Client: My target is a Trp-rich protein of the TIGR02450 family, from Gammaproteobacteria: MHQINPNKLLLSKWTSTSPQYKEKHFIVTKLIRDEEETVIECVLEAVINKNQHTTPWQVLKSSDNWQQGWK

My starting antibody Fv is: VH: QVQLQQSGADLVRPGASVKLSCTASGFTLTSYDMHWVKQRPEQGLEWIGRIIPRSGYTKYAPKFQDKATLTADTSSNTAYLQLSSLTSEDTAVYYCGRGYFIDSWGQGTTLTVSS VL: DIVMTQSQKLMSTSVGDRVSITCKASQILSYTIAWYQQKPGQSPKPLIYLADIRQTGVPDRFTGSGSGTDFTLTINNVQSDDLADYFCLQFYNSPLTFGAGTKLELK

Modelled complex:
């Protein structure tokens, strides 16, 4: 699993290891926080088409599904 | 509050088509995947497919590829499930759901297909 | 398609008990499993996602665990309000697939 500080996810670059909709490369464009300022979700925006997927940030911890950077 | 409000129960005849709606409040569809799920007592829960509302891109379970059509209207914040060539096997409760997994569910729409 | 197997269809319990509901995947998953509670006439309610993360508002007596192919939902100190159907969902690959469910009933 990746070691991630969720407070530093904004503008980070990610690669899906199993691309869907031709979406391989992503950037985190937004962090969503709870009332205690804890990051709970992030918005992954696909580079190719600008589709946005709001997801729990912990999904990115899976090295089976995600690589850090654009690979 | 995140809510998904689905259209009301429907009674339709075999061979017809129906279009079920799912209107979101408390969030905008454009940032979320939207799912549809069929539930029957003896067959359990079956994932129909998902749509990415910003682009209209869809993915369907193979079983539903010739049965279901998913669409979305981002201006009305509403997702749709169209079912064609209805048979008694389509009698079920249909749920919409949002998210990467399904983190919020609509209340369900009961569809009855009967002569 | 990934098959999710819940081998226990029905489990009988008493208030205050600890109950474990299992779900086995037909292939190794990367923690992309969720658990839902459903009561008659209601839509499913999310409980746990990514194997062990509680959804907001879910009591901490609900816990998720497991990895690989074997996943468990544990309910500590069962309450009468917990009597429901429980099912898992894999969201590792399309098509998304559900377990058949486990009904929790009072002895």
């Amino acid at each position: 699993m990746h070691q991630i500080n969720p407070n530093k996810l904004l503008l980070s670059k990610w690669t899906s290891t199993s691309p869907q909709y031709k979406e391989k490369h992503f950037i985190v464009t937004k962090l969503i926080r709870d009332e205690e300022e804890t990051v709970i979700e992030c918005v992954l925006e696909a580079v190719i088409n600008k589709n946005q997927h709001t997801t729990p940030w912990q999904v990115l911890k899976s090295s089976d599904n995600w690589q850090q950077g654009w690979k | 509050q995140v809510q998904l409000q689905q259209s009301g129960a429907d009674l339709v005849r075999p061979g017809a088509s129906v279009k079920l709606s799912c209107t979101a409040s408390g969030f905008t569809l454009t940032s979320y995947d939207m799912h549809w799920v069929k539930q029957r007592p003896e067959q359990g829960l079956e994932w129909i497919g998902r749509i990415i509302p910003r682009s209209g891109y869809t993915k369907y379970a193979p079983k539903f590829q010739d049965k279901a059509t998913l669409t979305a209207d981002t201006s009305s914040n509403t997702a749709y499930l169209q079912l064609s060539s209805l048979t008694s096997e389509d009698t079920a409760v249909y749920y919409c759901g949002r998210g990467y997994f399904i983190d919020s569910w609509g209340q369900g729409t009961t569809l009855t297909v009967s002569s | 398609d990934i098959v999710m197997t819940q081998s226990q269809k029905l489990m009988s319990t008493s208030v205050g008990d600890r109950v474990s509901i299992t779900c086995k995947a037909s292939q190794i998953l990367s923690y992309t499993i969720a658990w839902y509670q459903q009561k008659p006439g209601q839509s499913p309610k999310p409980l746990i996602y990514l194997a062990d993360i509680r959804q907001t508002g879910v009591p901490d007596r609900f816990t998720g665990s497991g990895s690989g192919t074997d996943f468990t939902l544990t309910i500590n100190n069962v309450q009468s309000d917990d009597l429901a159907d429980y099912f898992c969902l894999q969201f590792y690959n399309s098509p998304l697939t559900f377990g058949a469910g486990t009904k929790l009933e009072l002895k």

Where is the site?

Consultant: It centres on the target's strand from Lys50 to Pro56, with helical Gln58 and Val59, loop residues Gln20 and Tyr21, and Glu41 nearby. Binder residues are marked heavy or light and numbered sequentially along each chain; unmarked residues are the target's. All structures and binding outcomes here are computed, not measured.

Client: How does heavy Asp33→Glu/heavy Phe101→Leu/light Leu50→Phe rank against the start?

Consultant: Below it, by prediction. Originally heavy Asp33 hydrogen-bonds to His53, heavy Phe101 rests on Pro56, and light Leu50 meets Gln58 and Val59. The mutant cannot be placed reliably, and no single swap can be blamed.

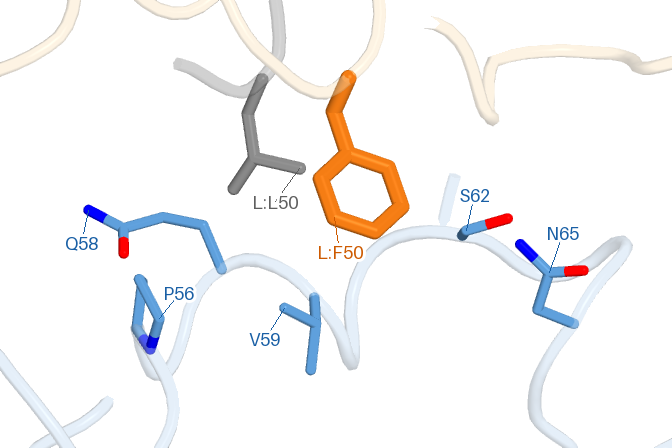
Light Leu50→Phe near target Pro56, Gln58 and Val59, with the old side chain gray, the new orange and the target's residues blue. Here and below, any dashes link polar atoms that lie close in one sampled model; the discussion ignores those that don't recur across predictions.

Client: Would heavy Ile52→Glu/light Ser30→Met/light Thr32→Asp/light Gln55→Ala loosen the hold?

Consultant: Yes, it is predicted to loosen, and the pose is uncertain. Heavy Ile52, in CDR-H2, nestles against Tyr21, Asn51 and His53, where a charge may be costly to bury. Methionine also lacks the hydroxyl of light Ser30, which hydrogen-bonds to Asp64.

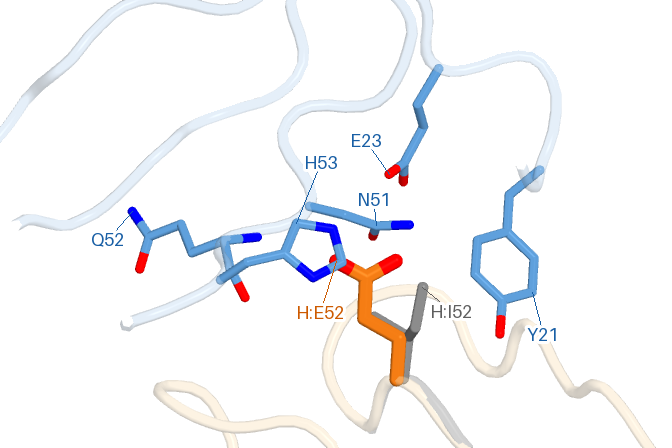
Heavy Ile52→Glu, laid onto the earlier pose, near target Tyr21, Asn51 and His53.

Client: Is heavy Asp103→Asn/light Thr32→Asn/light Leu96→Trp a gain or a loss?

Consultant: A predicted gain, making it the parent sequence, the best so far on which later mutants build. Heavy Asp103, in CDR-H3, sits near the equally negative Glu41; asparagine replaces that repulsion with a hydrogen bond. This plausibly helps, though the light swaps, which make no steady contact, may contribute.

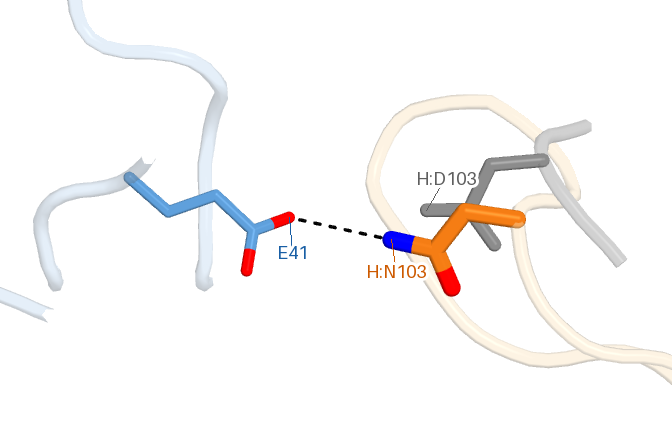
Heavy Asp103→Asn beside target Glu41.

Client: Where does heavy Ile52→Val rank?

Consultant: Above the parent sequence in predicted binding, so it carries forward. Valine keeps the contacts with Tyr21, Asn51 and His53. Being one carbon smaller may ease the fit, but the contacts alone don't explain it.

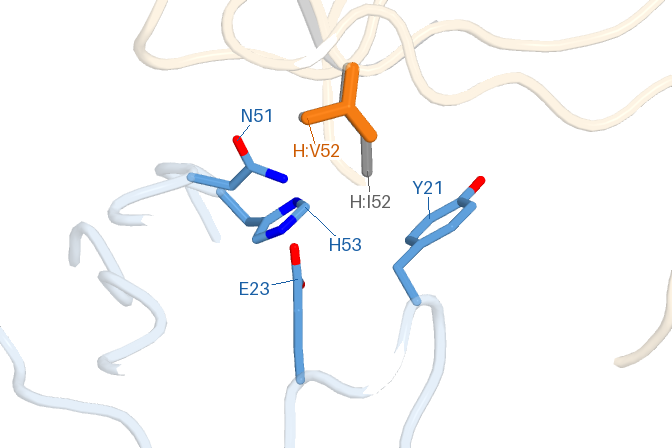
Heavy Ile52→Val among target Tyr21, Asn51 and His53.

Client: Would heavy Tyr100→Leu/light Thr56→Val weaken binding?

Consultant: Yes, greatly, in the prediction. Heavy Tyr100, in CDR-H3, spans Thr55, Pro56 and Val59, whereas leucine reaches only Thr55. Light position 56 just grazes Ile40 either way, so losing the broad ring is the likelier cause.

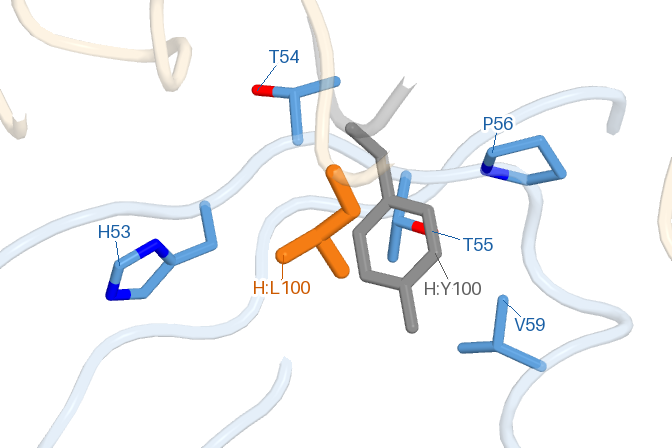
Heavy Tyr100→Leu near target Thr55, Pro56 and Val59.

Client: Gain or loss for heavy Leu29→Ile/light Leu29→Ile/light Tyr31→Asn/light Ser94→Asp?

Consultant: A computed gain, and all four join the parent sequence. None of these loop positions touches the target steadily before or after, so the contacts offer no explanation.

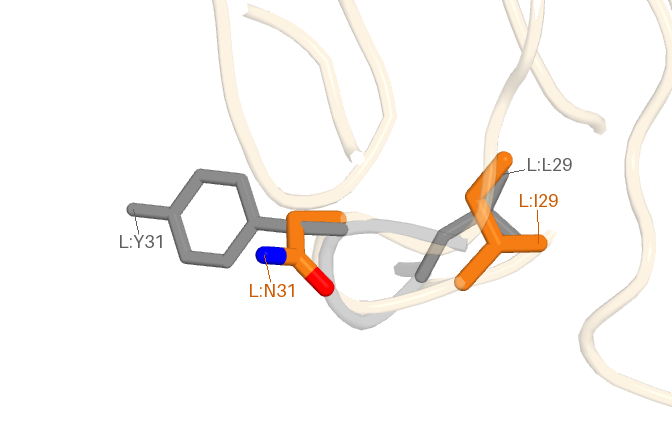
Light Tyr31→Asn and light Leu29→Ile, with no target residue close enough to draw.

Client: How does light Leu50→Gly compare?

Consultant: It is predicted to fall below the parent sequence. This CDR-L2 leucine covers Pro56 and Val59; glycine has no side chain to do so, and heavy Tyr100 loses Pro56 too. That nonpolar patch apparently needs covering.

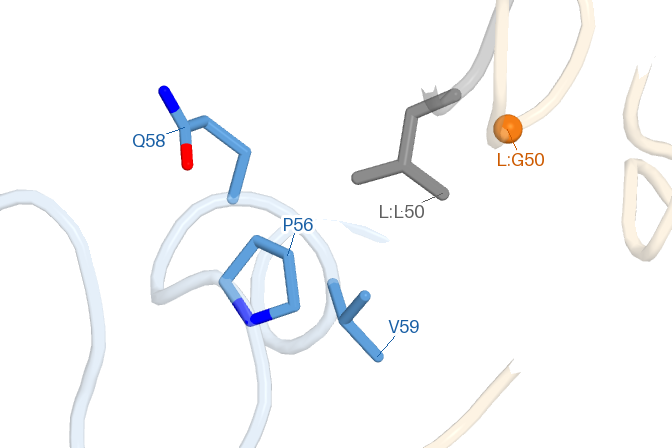
Light Leu50→Gly near target Pro56, Gln58 and Val59.

Client: Would heavy Val52→Tyr loosen the grip?

Consultant: Yes, the modelled grip is far weaker. Tyrosine gains packing and a backbone hydrogen bond at Gln52 but leaves Tyr21. Hydrogen bonds from heavy Ser31 to Gln52 and heavy Asp33 to His53 also vanish, suggesting that the bulky ring disturbs its neighbours.

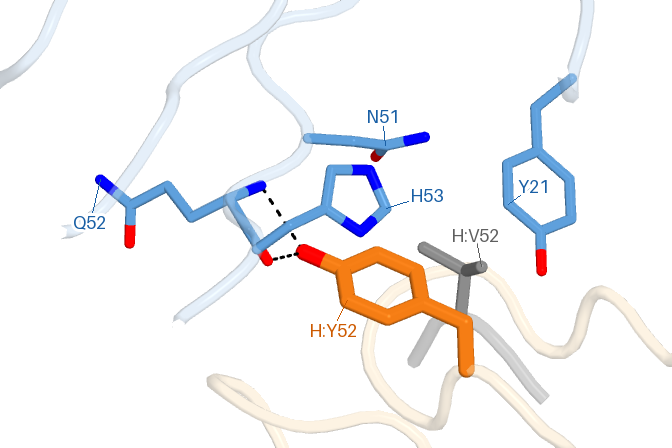
Heavy Val52→Tyr among target Tyr21, Asn51, Gln52 and His53.

Client: Is heavy Tyr57→Asp a gain or a loss?

Consultant: Seemingly a wash in the prediction, so the parent sequence stays. This CDR-H2 position still meets Tyr21 and adds a hydrogen bond to Asn51, but brings a negative charge near Glu23. The effects may cancel.

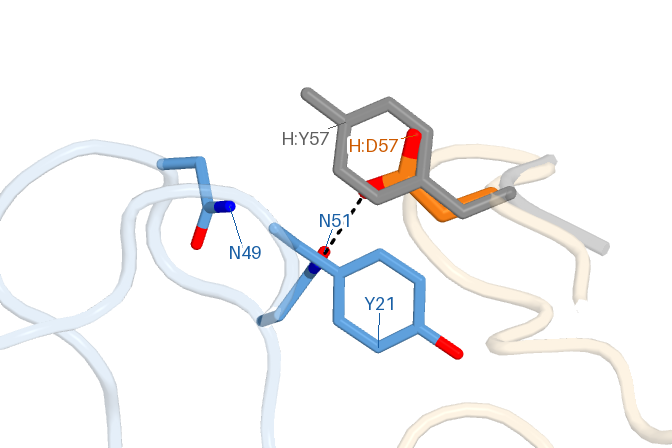
Heavy Tyr57→Asp near target Tyr21 and Asn51.

Client: Where would you place light Ile53→Leu?

Consultant: About level in predicted binding, and it isn't kept. Both side chains lie against Gln58 from CDR-L2, so their different branching seems to matter little.

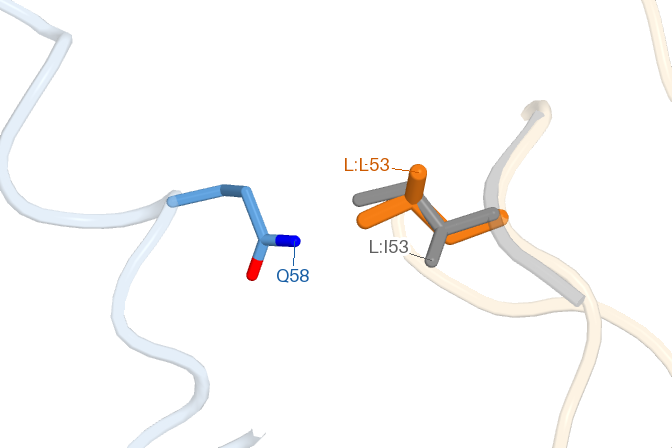
Light Ile53→Leu beside target Gln58.

Client: Would heavy Val52→Leu/heavy Ser55→Thr/light Tyr49→Val/light Ile53→Ser weaken the hold?

Consultant: Yes, it is predicted to weaken sharply, with no dependable pose. The heavy swaps add bulk around Asn51, to which heavy Ser55 hydrogen-bonds. The light swaps shrink side chains that cover Pro56 and Gln58. Either could hurt.

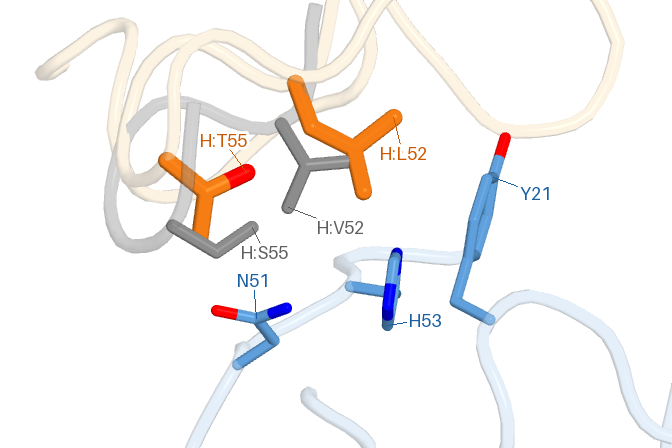
Heavy Val52→Leu and heavy Ser55→Thr near target Tyr21, Asn51 and His53.

Client: Does heavy Tyr57→Asp/heavy Phe101→Ile come out a gain or a loss?

Consultant: A predicted gain, and the new parent sequence. Heavy Asp57 again bonds to Asn51, while heavy Ile101 only brushes Pro56, where phenylalanine packs. Since the aspartate alone is neutral, the isoleucine or the pairing seems responsible, though the contacts don't show why.

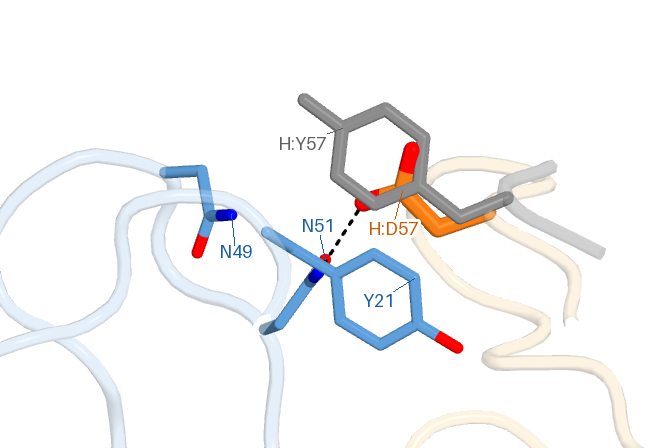
Heavy Tyr57→Asp near target Tyr21 and Asn51.

Client: How does heavy Ser31→Asn/heavy Arg54→Gly/heavy Ile101→Phe/light Asn31→Tyr rank?

Consultant: Far below the parent sequence, by prediction. Heavy Asn31 keeps the backbone bonds to Thr54 but loses packing on Gln52, and glycine gives up heavy Arg54's packing and hydrogen bond at Lys50. The restored aromatics add contacts with Pro56, Met1 and Gln58, yet both reverse swaps from improved mutants, so the cause remains open.

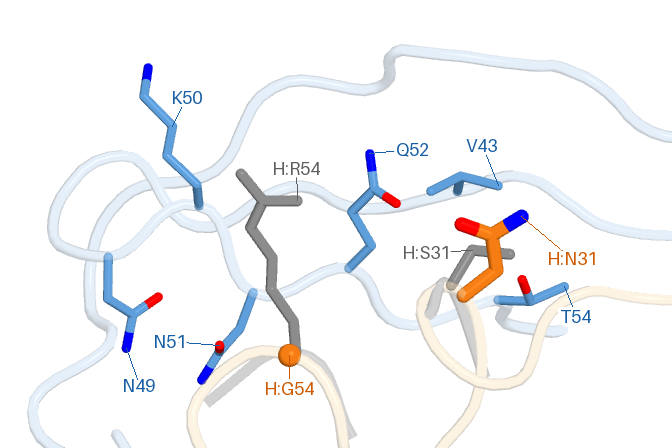
Heavy Ser31→Asn and heavy Arg54→Gly near target Lys50, Gln52 and Thr54.

Client: Would heavy Tyr32→Asn/heavy Tyr100→Phe/light Tyr49→Val loosen binding?

Consultant: Yes, computed binding drops. Heavy position 32 trades packing on Thr54 for a hydrogen bond. Heavy Phe100 loses Pro56, and valine at light framework position 49 scarcely reaches it. Uncovering that proline may be the cost.

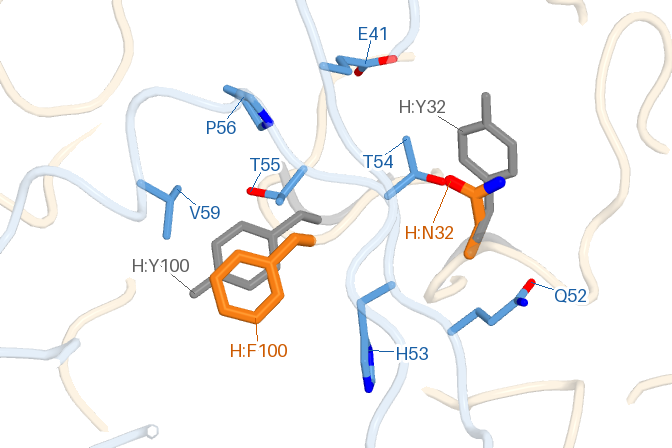
Heavy Tyr100→Phe and heavy Tyr32→Asn near target Thr54, Thr55, Pro56 and Val59.

Client: Is heavy Tyr32→Arg/heavy Arg54→Ser/heavy Tyr100→Trp a gain or a loss?

Consultant: A predicted loss. Heavy Arg32 adds a salt bridge to Glu41, but heavy Ser54 lets go of Lys50. Heavy Trp100 shifts toward His53 and Trp66, abandoning Pro56, Val59 and the backbone bond to Thr54. These losses may outweigh the bridge.

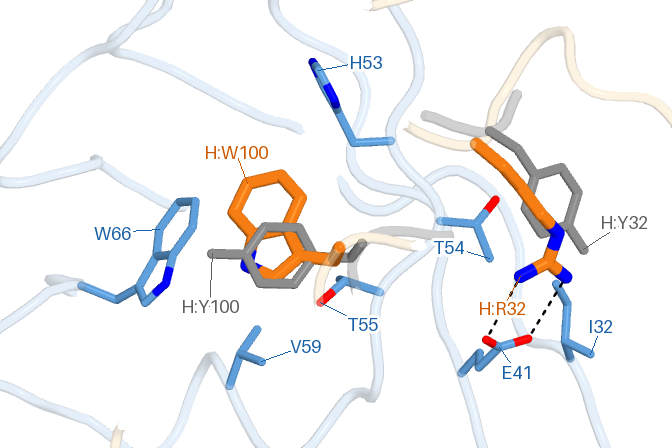
Heavy Tyr100→Trp and heavy Tyr32→Arg near target Glu41, His53, Thr54 and Trp66.

Client: Where does heavy Ser31→Arg/heavy Thr58→Ile/light Tyr49→Asp rank?

Consultant: Far below in predicted binding, and its placement is unresolved. Arginine may crowd the spot where small heavy Ser31 meets Gln52 and Thr54, and aspartate seems a poor substitute for a ring against Pro56. Heavy Thr58 has only glancing contact with Tyr21.

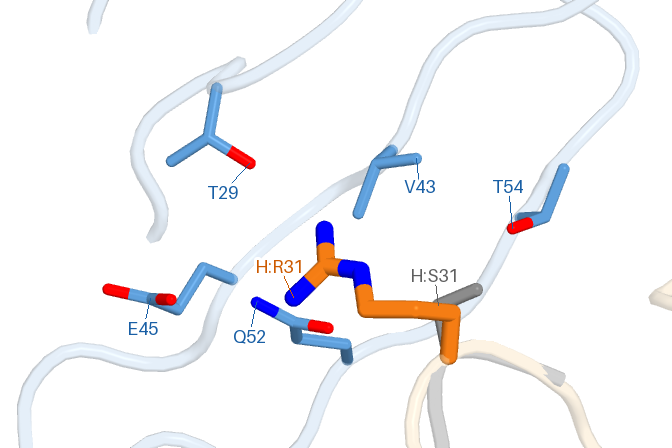
Heavy Ser31→Arg, laid onto the earlier pose, near target Gln52 and Thr54.

Client: Which design is best overall?

Consultant: The parent sequence completed by heavy Tyr57→Asp/heavy Phe101→Ile. It is predicted to bind far better than the start, with a confidently modelled interface: VH: QVQLQQSGADLVRPGASVKLSCTASGFTITSYDMHWVKQRPEQGLEWIGRIVPRSGDTKYAPKFQDKATLTADTSSNTAYLQLSSLTSEDTAVYYCGRGYIINSWGQGTTLTVSS VL: DIVMTQSQKLMSTSVGDRVSITCKASQIISNNIAWYQQKPGQSPKPLIYLADIRQTGVPDRFTGSGSGTDFTLTINNVQSDDLADYFCLQFYNDPWTFGAGTKLELK

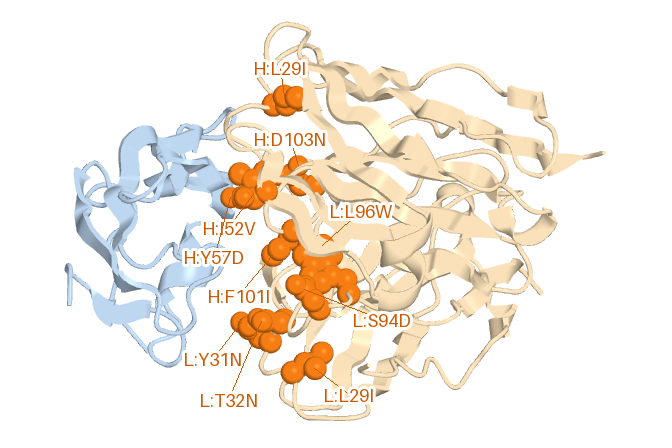
The final complex, target pale blue and binder pale orange, with side chains that differ from the start as orange spheres.

Client: What does this target want from a binder?

Consultant: The predictions favor a close fit along its strand: small heavy Ser31 and heavy Tyr100 bonding through their backbones to Thr54, heavy Tyr32 packing there, and heavy Asp33, Arg54 and Ser55 hydrogen-bonding to His53, Lys50 and Asn51. Heavy position 52 does best with compact, nonpolar valine.

They also favor covering Pro56 through Val59 with tyrosines at heavy 100 and light 49 and aliphatic side chains at light 50 and 53. Neutral heavy Asn103 seems to suit Glu41, and heavy Ile101 does well alongside heavy Asp57.

Avoid a bulky ring at heavy 52 or glycine at light 50. On weaker evidence, from combined swaps, avoid charge at heavy 52, replacing heavy Tyr100, and shrinking heavy Arg54 or light Tyr49.